Scientist: The target is uteroglobin, from Laurasiatheria: MKPAIAFALVSLALCCSPASAEICSSFLDVVKTLIVGTPSSFETAVDVFSPDADMKVATNGLKKLLDSIPENKKDSIMRLMEKIIKSPQCA

The starting nanobody, numbered sequentially along the chain, is: DVQLQASGGGSVQAGGSLRLSCVASQNLSSDSNIGWYRQVPGSQRERVALIFDGEPYYAGSVEGRFTISRDNAKNSIYLQMNNLKPEDSAVYYCRAQIDREYWGQGTQVTVSS

Predicted structure:
Amino acid sequence: MKPAIAFALVSLALCCSPASAEICSSFLDVVKTLIVGTPSSFETAVDVFSPDADMKVATNGLKKLLDSIPENKKDSIMRLMEKIIKSPQCA
Amino acid sequence: DVQLQASGGGSVQAGGSLRLSCVASQNLSSDSNIGWYRQVPGSQRERVALIFDGEPYYAGSVEGRFTISRDNAKNSIYLQMNNLKPEDSAVYYCRAQIDREYWGQGTQVTVSS
Repeated sequence: MKPAIAFALVSLALCCSPASAEICSSFLDVVKTLIVGTPSSFETAVDVFSPDADMKVATNGLKKLLDSIPENKKDSIMRLMEKIIKSPQCA
Repeated sequence: DVQLQASGGGSVQAGGSLRLSCVASQNLSSDSNIGWYRQVPGSQRERVALIFDGEPYYAGSVEGRFTISRDNAKNSIYLQMNNLKPEDSAVYYCRAQIDREYWGQGTQVTVSS
């Protein structure tokens, strides 16, 4: 087998690796903890992406804003999130 | 329509444990979002525990003391409450989001000091 073909096949396999799926899952964890998590669980989820200090300040500010929303409005956001996750467009 | 039947409440001394149960009238899919809420008279209902997209989430005030779980074979949702405190006293409601939102009738939990 030619070396270039072997390299292309290995590269394609790496693009379809579990690491790529885990990256998408890690972002979903950030969104879930933003809405329904504690500040500490949200910070932990964000830390997976190695945020710099400015990013941490911004995301903590966003978390505080989300935590100030009344529970009935958070329930509406959660119901929409459930529809998005389950939609054919995202499956 | 889905009906949720909550049970397991009662009176207990501080530091005690209770296990709440909620039985659904039809099958809950593994992807259904389920949770427990509580309400003290004169206050809004607050989220206590939630299984959202298959992962458990807890209010900060109960984390480490309460555990939410589900048994799909029994169409049941549970809340194990350990190390109970007087401020945990409330009516506890189970909730399921399936095709729409369904609520149980509530079960009273009273924790005396």

All structures and binding outcomes here are computed, not measured.

What do F52Y and Y58Q, both in CDR2, do?

Colleague: Predicted affinity decreases. In the parent sequence, Phe52 lies against the target's Lys32, Met81 and Glu82, while Tyr58 only grazes its Thr38. An added hydroxyl may sit poorly there, but the variant has no reliable pose, and either substitution could be responsible.

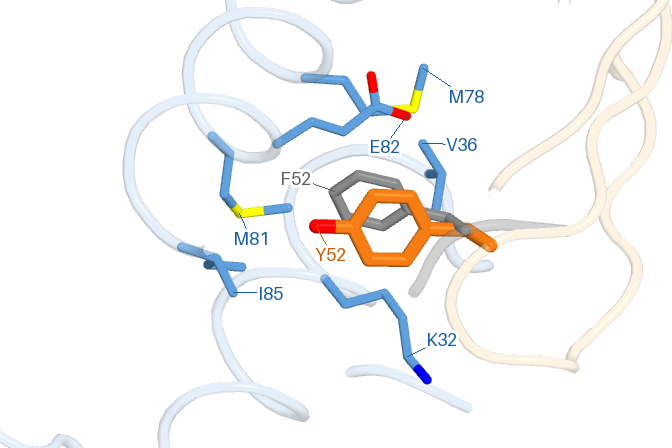
F52Y near the target's Lys32, Met81 and Glu82, with the old side chain gray, the new one orange and target residues blue. In every panel, a dashed line is a polar contact in that particular model; the text counts only contacts that most of the models share.

Scientist: How about D31G in CDR1 with Y57S in CDR2?

Colleague: That variant scores far below the parent sequence and cannot be placed confidently. Asp31 makes a backbone hydrogen bond with the target's Lys86, and Tyr57 covers its Lys32, Thr33 and Val36. Serine offers little of that surface, and glycine may loosen CDR1.

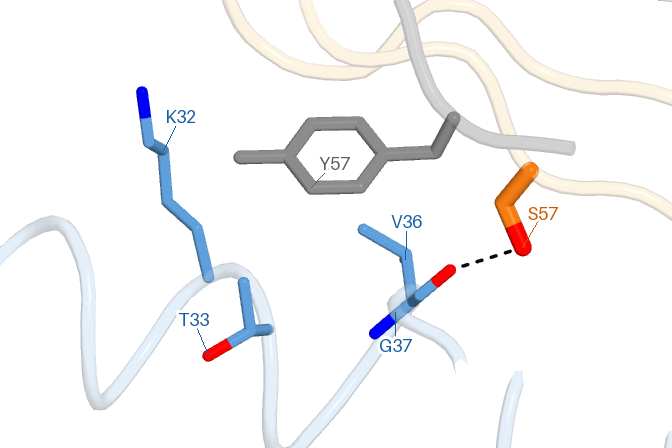
Y57S beside the target's Lys32, Thr33 and Val36.

Scientist: And S32R in CDR1 with L50I in CDR2?

Colleague: It is a poorer predicted binder, with an uncertain pose. The binder's Ser32 has no lasting contact, while Leu50 rests on the target's Val36. Isoleucine branches closer to the backbone and may fit differently, or the large arginine may intrude.

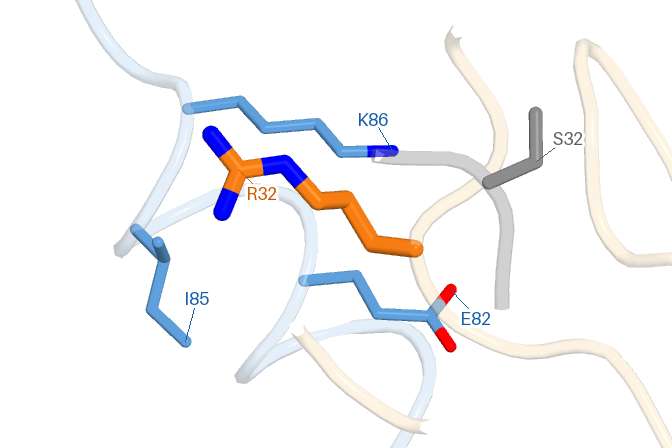
S32R overlaid on the parent pose, with the target's Glu82, Ile85 and Lys86.

Scientist: What happens with N33K in CDR1, Y57D, and R95W in CDR3?

Colleague: The calculation strongly disfavors them and finds no dependable pose. Asn33 touches the target's Glu82, which could suit lysine, and Arg95 has no steady partner. A plausible cost is replacing Tyr57 with a small, charged side chain against the target's nonpolar Val36.

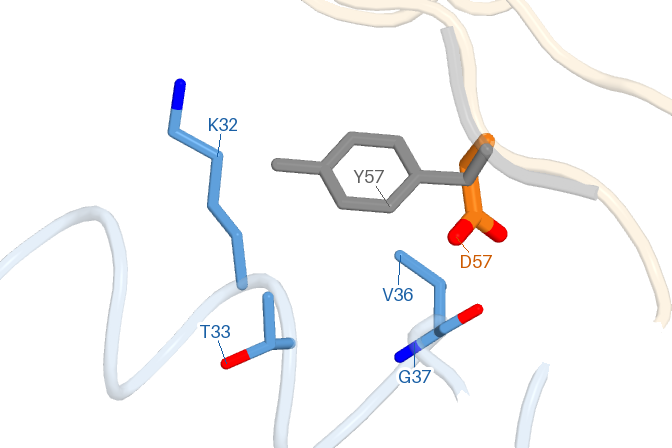
Y57D overlaid on the parent pose, with the target's Lys32, Thr33 and Val36.

Scientist: What about F52W with Q97R in CDR3?

Colleague: Predicted affinity increases, and this becomes the parent sequence. Trp52 keeps phenylalanine's packing on the target's Lys32 and Met81, extends to Ile35, Val36 and Met78, and hydrogen bonds to Glu82. Its larger ring system suits that greasy patch and brings an NH donor. Gln97 rested on the target's Arg79, whereas Arg97 also forms salt bridges with Asp75 and Glu82, despite the like charge of Arg79. The binder's Asp31 gains a salt bridge to Lys86 too. Either substitution could account for the improvement.

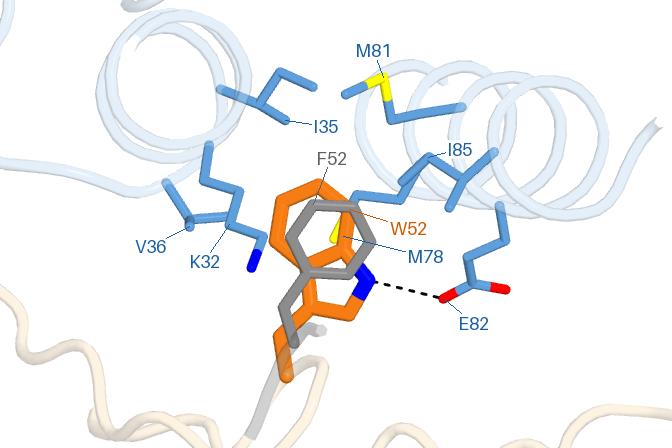
F52W among the target's Lys32, Ile35, Val36, Met78, Met81 and Glu82.

Scientist: How do L50R, Y57K and R95A fare on that background?

Colleague: They score far below it, with no trustworthy pose. In this parent sequence, Leu50 contacts the target's Val36 and Met78, Tyr57 contacts Lys32 and Val36, and Arg95 pairs with Asp75. The variant puts positive charges at nonpolar contacts and removes the one facing an acid, all probably costly.

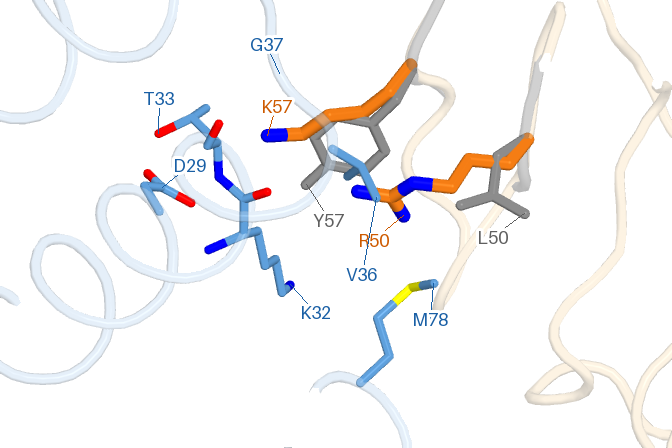
L50R and Y57K overlaid on the parent pose, with the target's Lys32, Val36 and Met78.

Scientist: And L50T with R95S?

Colleague: Predicted affinity falls sharply, and the pose is unresolved. Threonine offers less nonpolar surface to the target's Val36 and Met78, and serine cannot replace the salt bridge to Asp75. The two effects cannot be separated.

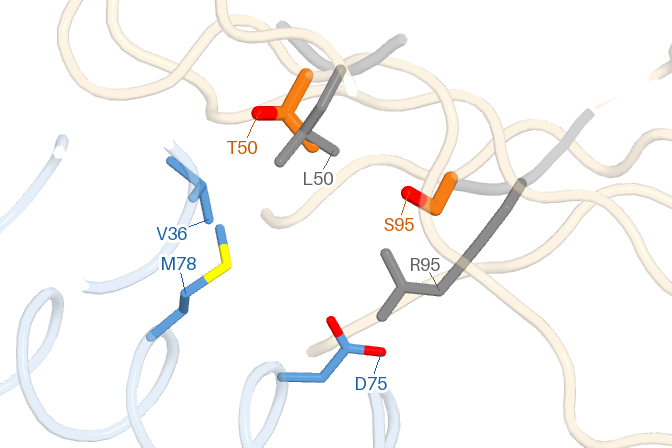
L50T and R95S with the target's Val36, Asp75 and Met78.

Scientist: What comes of W52Q with its neighbor D53Y?

Colleague: This is a much poorer predicted binder, lacking a settled pose. Glutamine could still hydrogen bond, but is unlikely to match tryptophan's spread over the target's Ile35, Val36, Met78 and Met81. Tyrosine also gives up the salt bridge from the binder's Asp53 to Lys32.

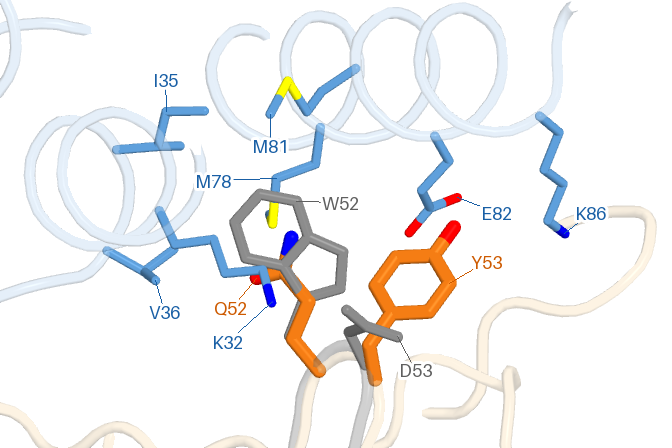
W52Q and D53Y overlaid on the parent pose, with the target's Lys32, Val36, Met78 and Met81.

Scientist: Suppose CDR2 takes L50E, Y57T and Y58Q.

Colleague: It is predicted to bind much more weakly and has no clear placement. Leu50 and Tyr57 both cover the target's Val36, so a carboxylate and a short side chain probably serve it poorly. Tyr58 only brushes Val36 and Thr38, making its loss a less obvious cause.

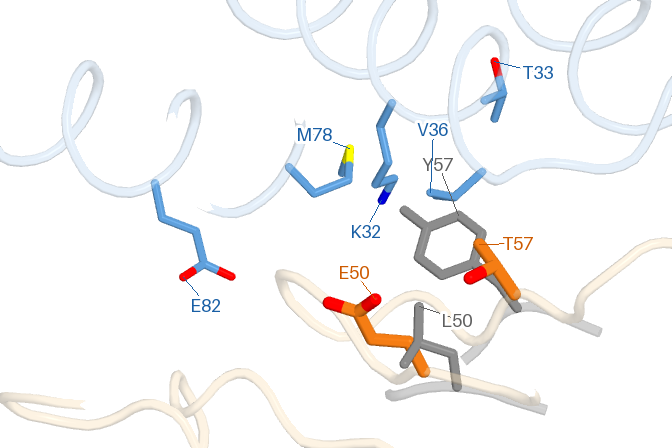
L50E and Y57T near the target's Lys32, Val36 and Met78.

Scientist: What about W52F, Y57F and R95N?

Colleague: The variant scores below the parent sequence. Phe57 keeps tyrosine's contacts with the target's Lys32 and Val36. Phe52 touches Ile85 but loses Ile35, Val36, Met78 and the hydrogen bond to Glu82, while Asn95 drops the salt bridge to Asp75. Leu50 also leaves Met78. Those losses apparently outweigh new contacts from the binder's Asp53 to Ile85 and Glu55 to Lys32.

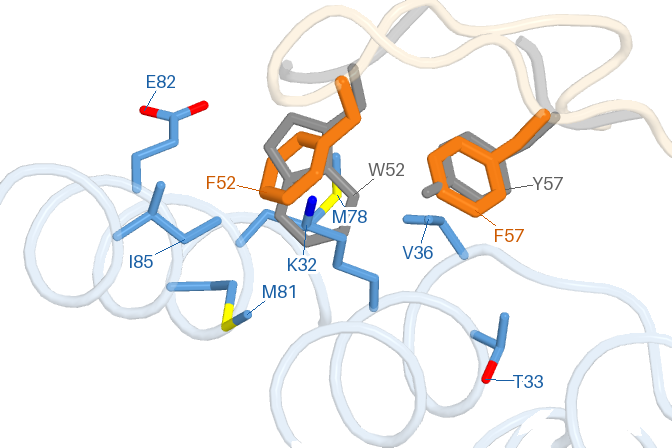
W52F and Y57F with the target's Lys32, Val36, Met78, Met81 and Glu82.

Scientist: And N33R with D53L?

Colleague: The calculation favors this pair, which is carried forward. Asn33 only skims the target's Met78 and Glu82, but the longer Arg33 lies along Met78 and forms salt bridges with Asp75 and Glu82. Leu53 trades aspartate's salt bridge for packing on Ile85, and still rests on Lys32, whose long stem is nonpolar. The framework's Tyr37 gains packing and a hydrogen bond with the target's Glu71. Meanwhile Arg97 loses its salt bridge to Asp75, Leu50 its contact with Met78, and Arg47 its hydrogen bond to the Val36 backbone. Both substitutions look well matched, but neither is tested alone.

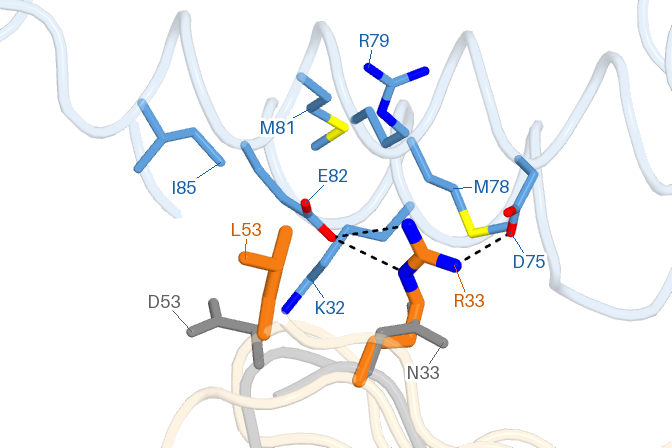
N33R and D53L with the target's Lys32, Asp75, Met78, Glu82 and Ile85.

Scientist: What does L53W do alongside E101P in CDR3?

Colleague: Predicted affinity decreases. Trp53 adds the target's Leu28, Met81 and Glu82 to leucine's contacts, Pro101 removes a negative charge near Asp75, and Arg97 gains packing on Arg79. Against that, Tyr37 loses its hydrogen bond to Glu71. The contacts hardly explain the result, though proline might strain the loop.

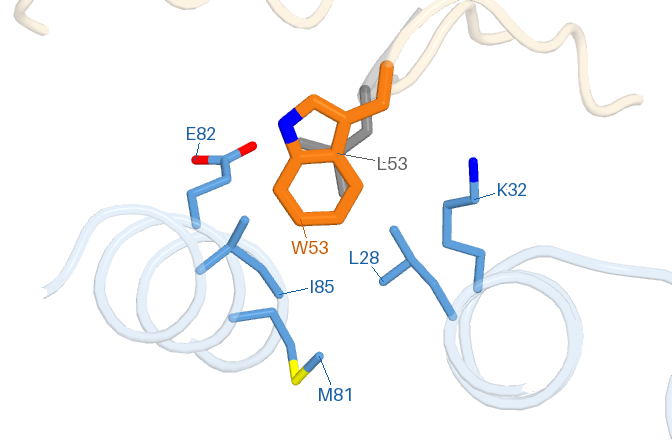
L53W with the target's Leu28, Lys32, Met81, Glu82 and Ile85.

Scientist: And L53Y with Y57L?

Colleague: That is a far poorer predicted binder, with no reliable pose. Tyrosine may be too bulky where Leu53 meets the target's Lys32 and Ile85, and leucine may lack the flat face that Tyr57 presents to Lys32 and Val36.

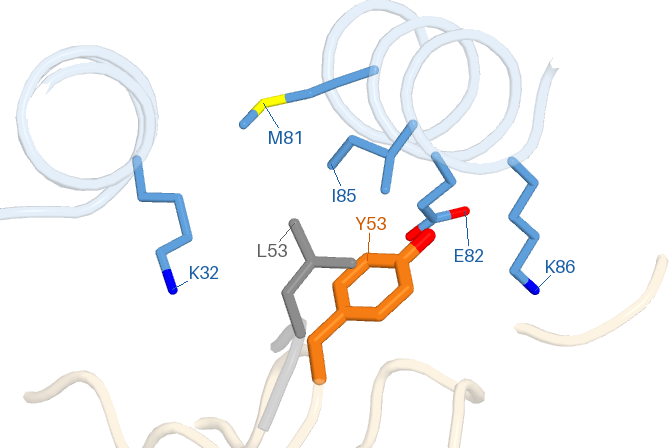
L53Y overlaid on the parent pose, with the target's Lys32 and Ile85.

Scientist: How about L50D, E55D in CDR2, and R95H?

Colleague: They are heavily disfavored by the calculation, and the pose is uncertain. Glu55 has only a glancing contact with the target's Lys32. The likelier costs are a charge where Leu50 meets Val36, and a shorter, mostly neutral histidine where Arg95 pairs with Asp75.

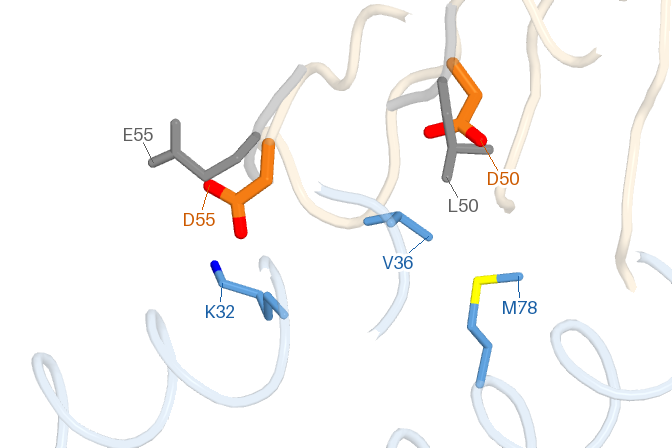
E55D and L50D overlaid on the parent pose, with the target's Lys32, Val36 and Met78.

Scientist: What happens with Y57Q and R95K?

Colleague: This variant scores far below the parent sequence. Gln57 keeps the target's Val36 but loses Lys32, and Lys95 scarcely reaches Asp75, so keeping the charge does not preserve arginine's salt bridge. A new backbone hydrogen bond between Leu53 and Lys32 apparently cannot compensate.

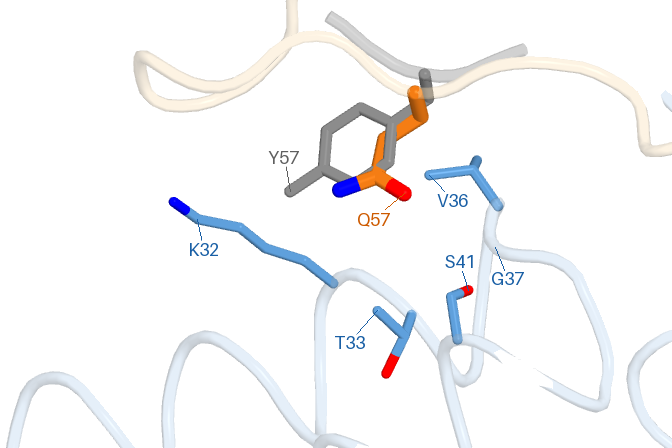
Y57Q near the target's Lys32, Thr33 and Val36.

Scientist: And S32A and I34L in CDR1, together with Y57F?

Colleague: The variant is predicted to bind more tightly and becomes the parent sequence. Phe57 rests on the target's Lys32 and Val36 as tyrosine does, suggesting that the hydroxyl is dispensable. Binder positions 32 and 34 make no steady target contact before or after. The binder's Glu101 no longer sits close to the like-charged Asp75, but otherwise the contacts leave the gain unexplained.

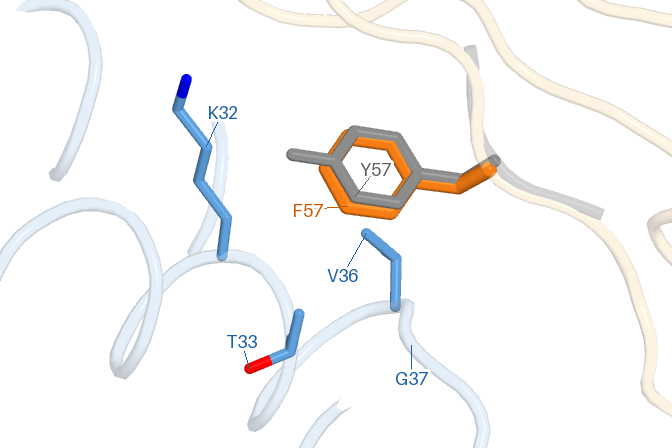
Y57F beside the target's Lys32, Thr33 and Val36.

Scientist: What about R33H, L53R and F57W?

Colleague: Predicted affinity drops steeply, and no pose is convincing. Histidine is unlikely to reproduce Arg33's salt bridges with the target's Asp75 and Glu82. Arg53 would bring positive charge beside Lys32, where leucine packs and makes a backbone hydrogen bond, and tryptophan may be too large for Phe57's place on Lys32 and Val36.

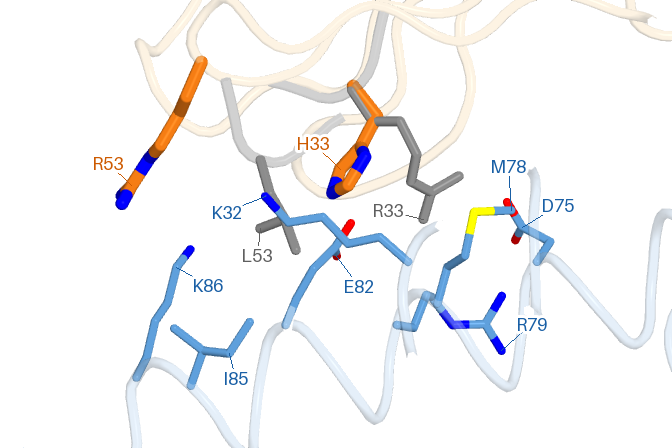
R33H and L53R overlaid on the parent pose, with the target's Lys32, Asp75, Glu82 and Ile85.

Scientist: And L28I in CDR1 with E101D?

Colleague: It scores about level with the parent sequence, which is retained. Binder position 28 has no steady target contact with either side chain. Glu101 has none either, and Asp101 comes near the target's Asp75 with no evident net penalty.

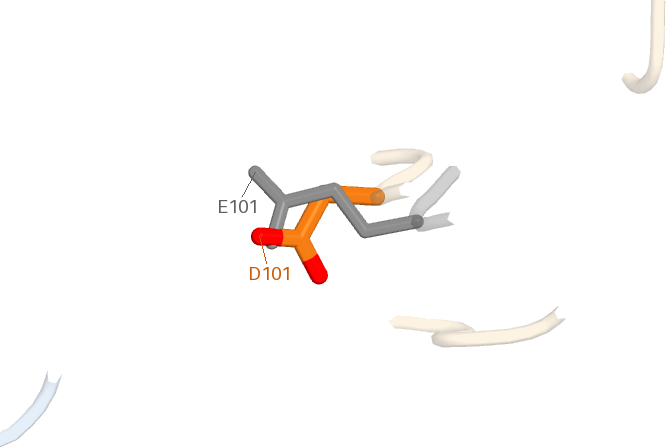
E101D, with no target residue close enough to be drawn.

Scientist: Which design comes out best overall?

Colleague: The one carrying S32A, N33R, I34L, F52W, D53L, Y57F and Q97R. It is a far better predicted binder than the start, and its interface is modelled with moderate confidence.

Its sequence is: DVQLQASGGGSVQAGGSLRLSCVASQNLSSDARLGWYRQVPGSQRERVALIWLGEPFYAGSVEGRFTISRDNAKNSIYLQMNNLKPEDSAVYYCRARIDREYWGQGTQVTVSS

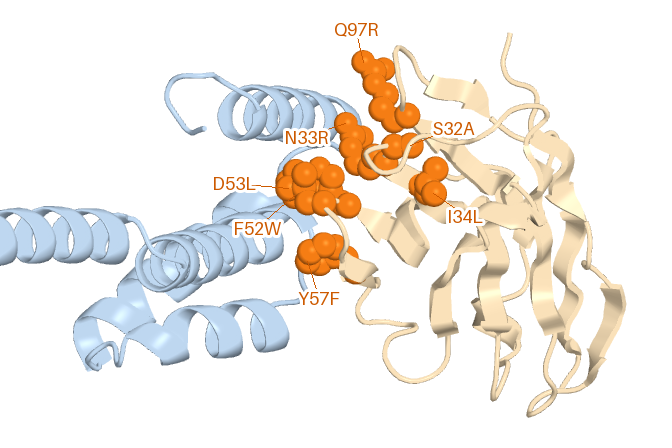
The final complex, with the target pale blue, the binder pale orange and side chains that differ from the start as orange spheres.

Scientist: So what does this target want from a binder?

Colleague: The predictions favor nonpolar CDR2 side chains over the target's helical patch of Lys32, Ile35, Val36, Met78, Met81 and Ile85. That means tryptophan at binder position 52, also hydrogen bonding to Glu82, leucines at 50 and 53, and phenylalanine or tyrosine at 57.

Around that patch, they favor complementary charges. The binder's Arg33 pairs with Asp75 and Glu82, Arg95 with Asp75, Asp31 with Lys86, and Glu55 with Lys32, while the framework's Tyr37 and Arg47 hold Glu71. Arg97 ends with only a like charge nearby, so its value is uncertain.

The calculation disfavors variants with polar or charged residues at 50 or 57, a smaller residue at 52, a bulky aromatic at 53, or a replacement for Arg95. Since every substitution comes with others, these preferences are inferences from combinations.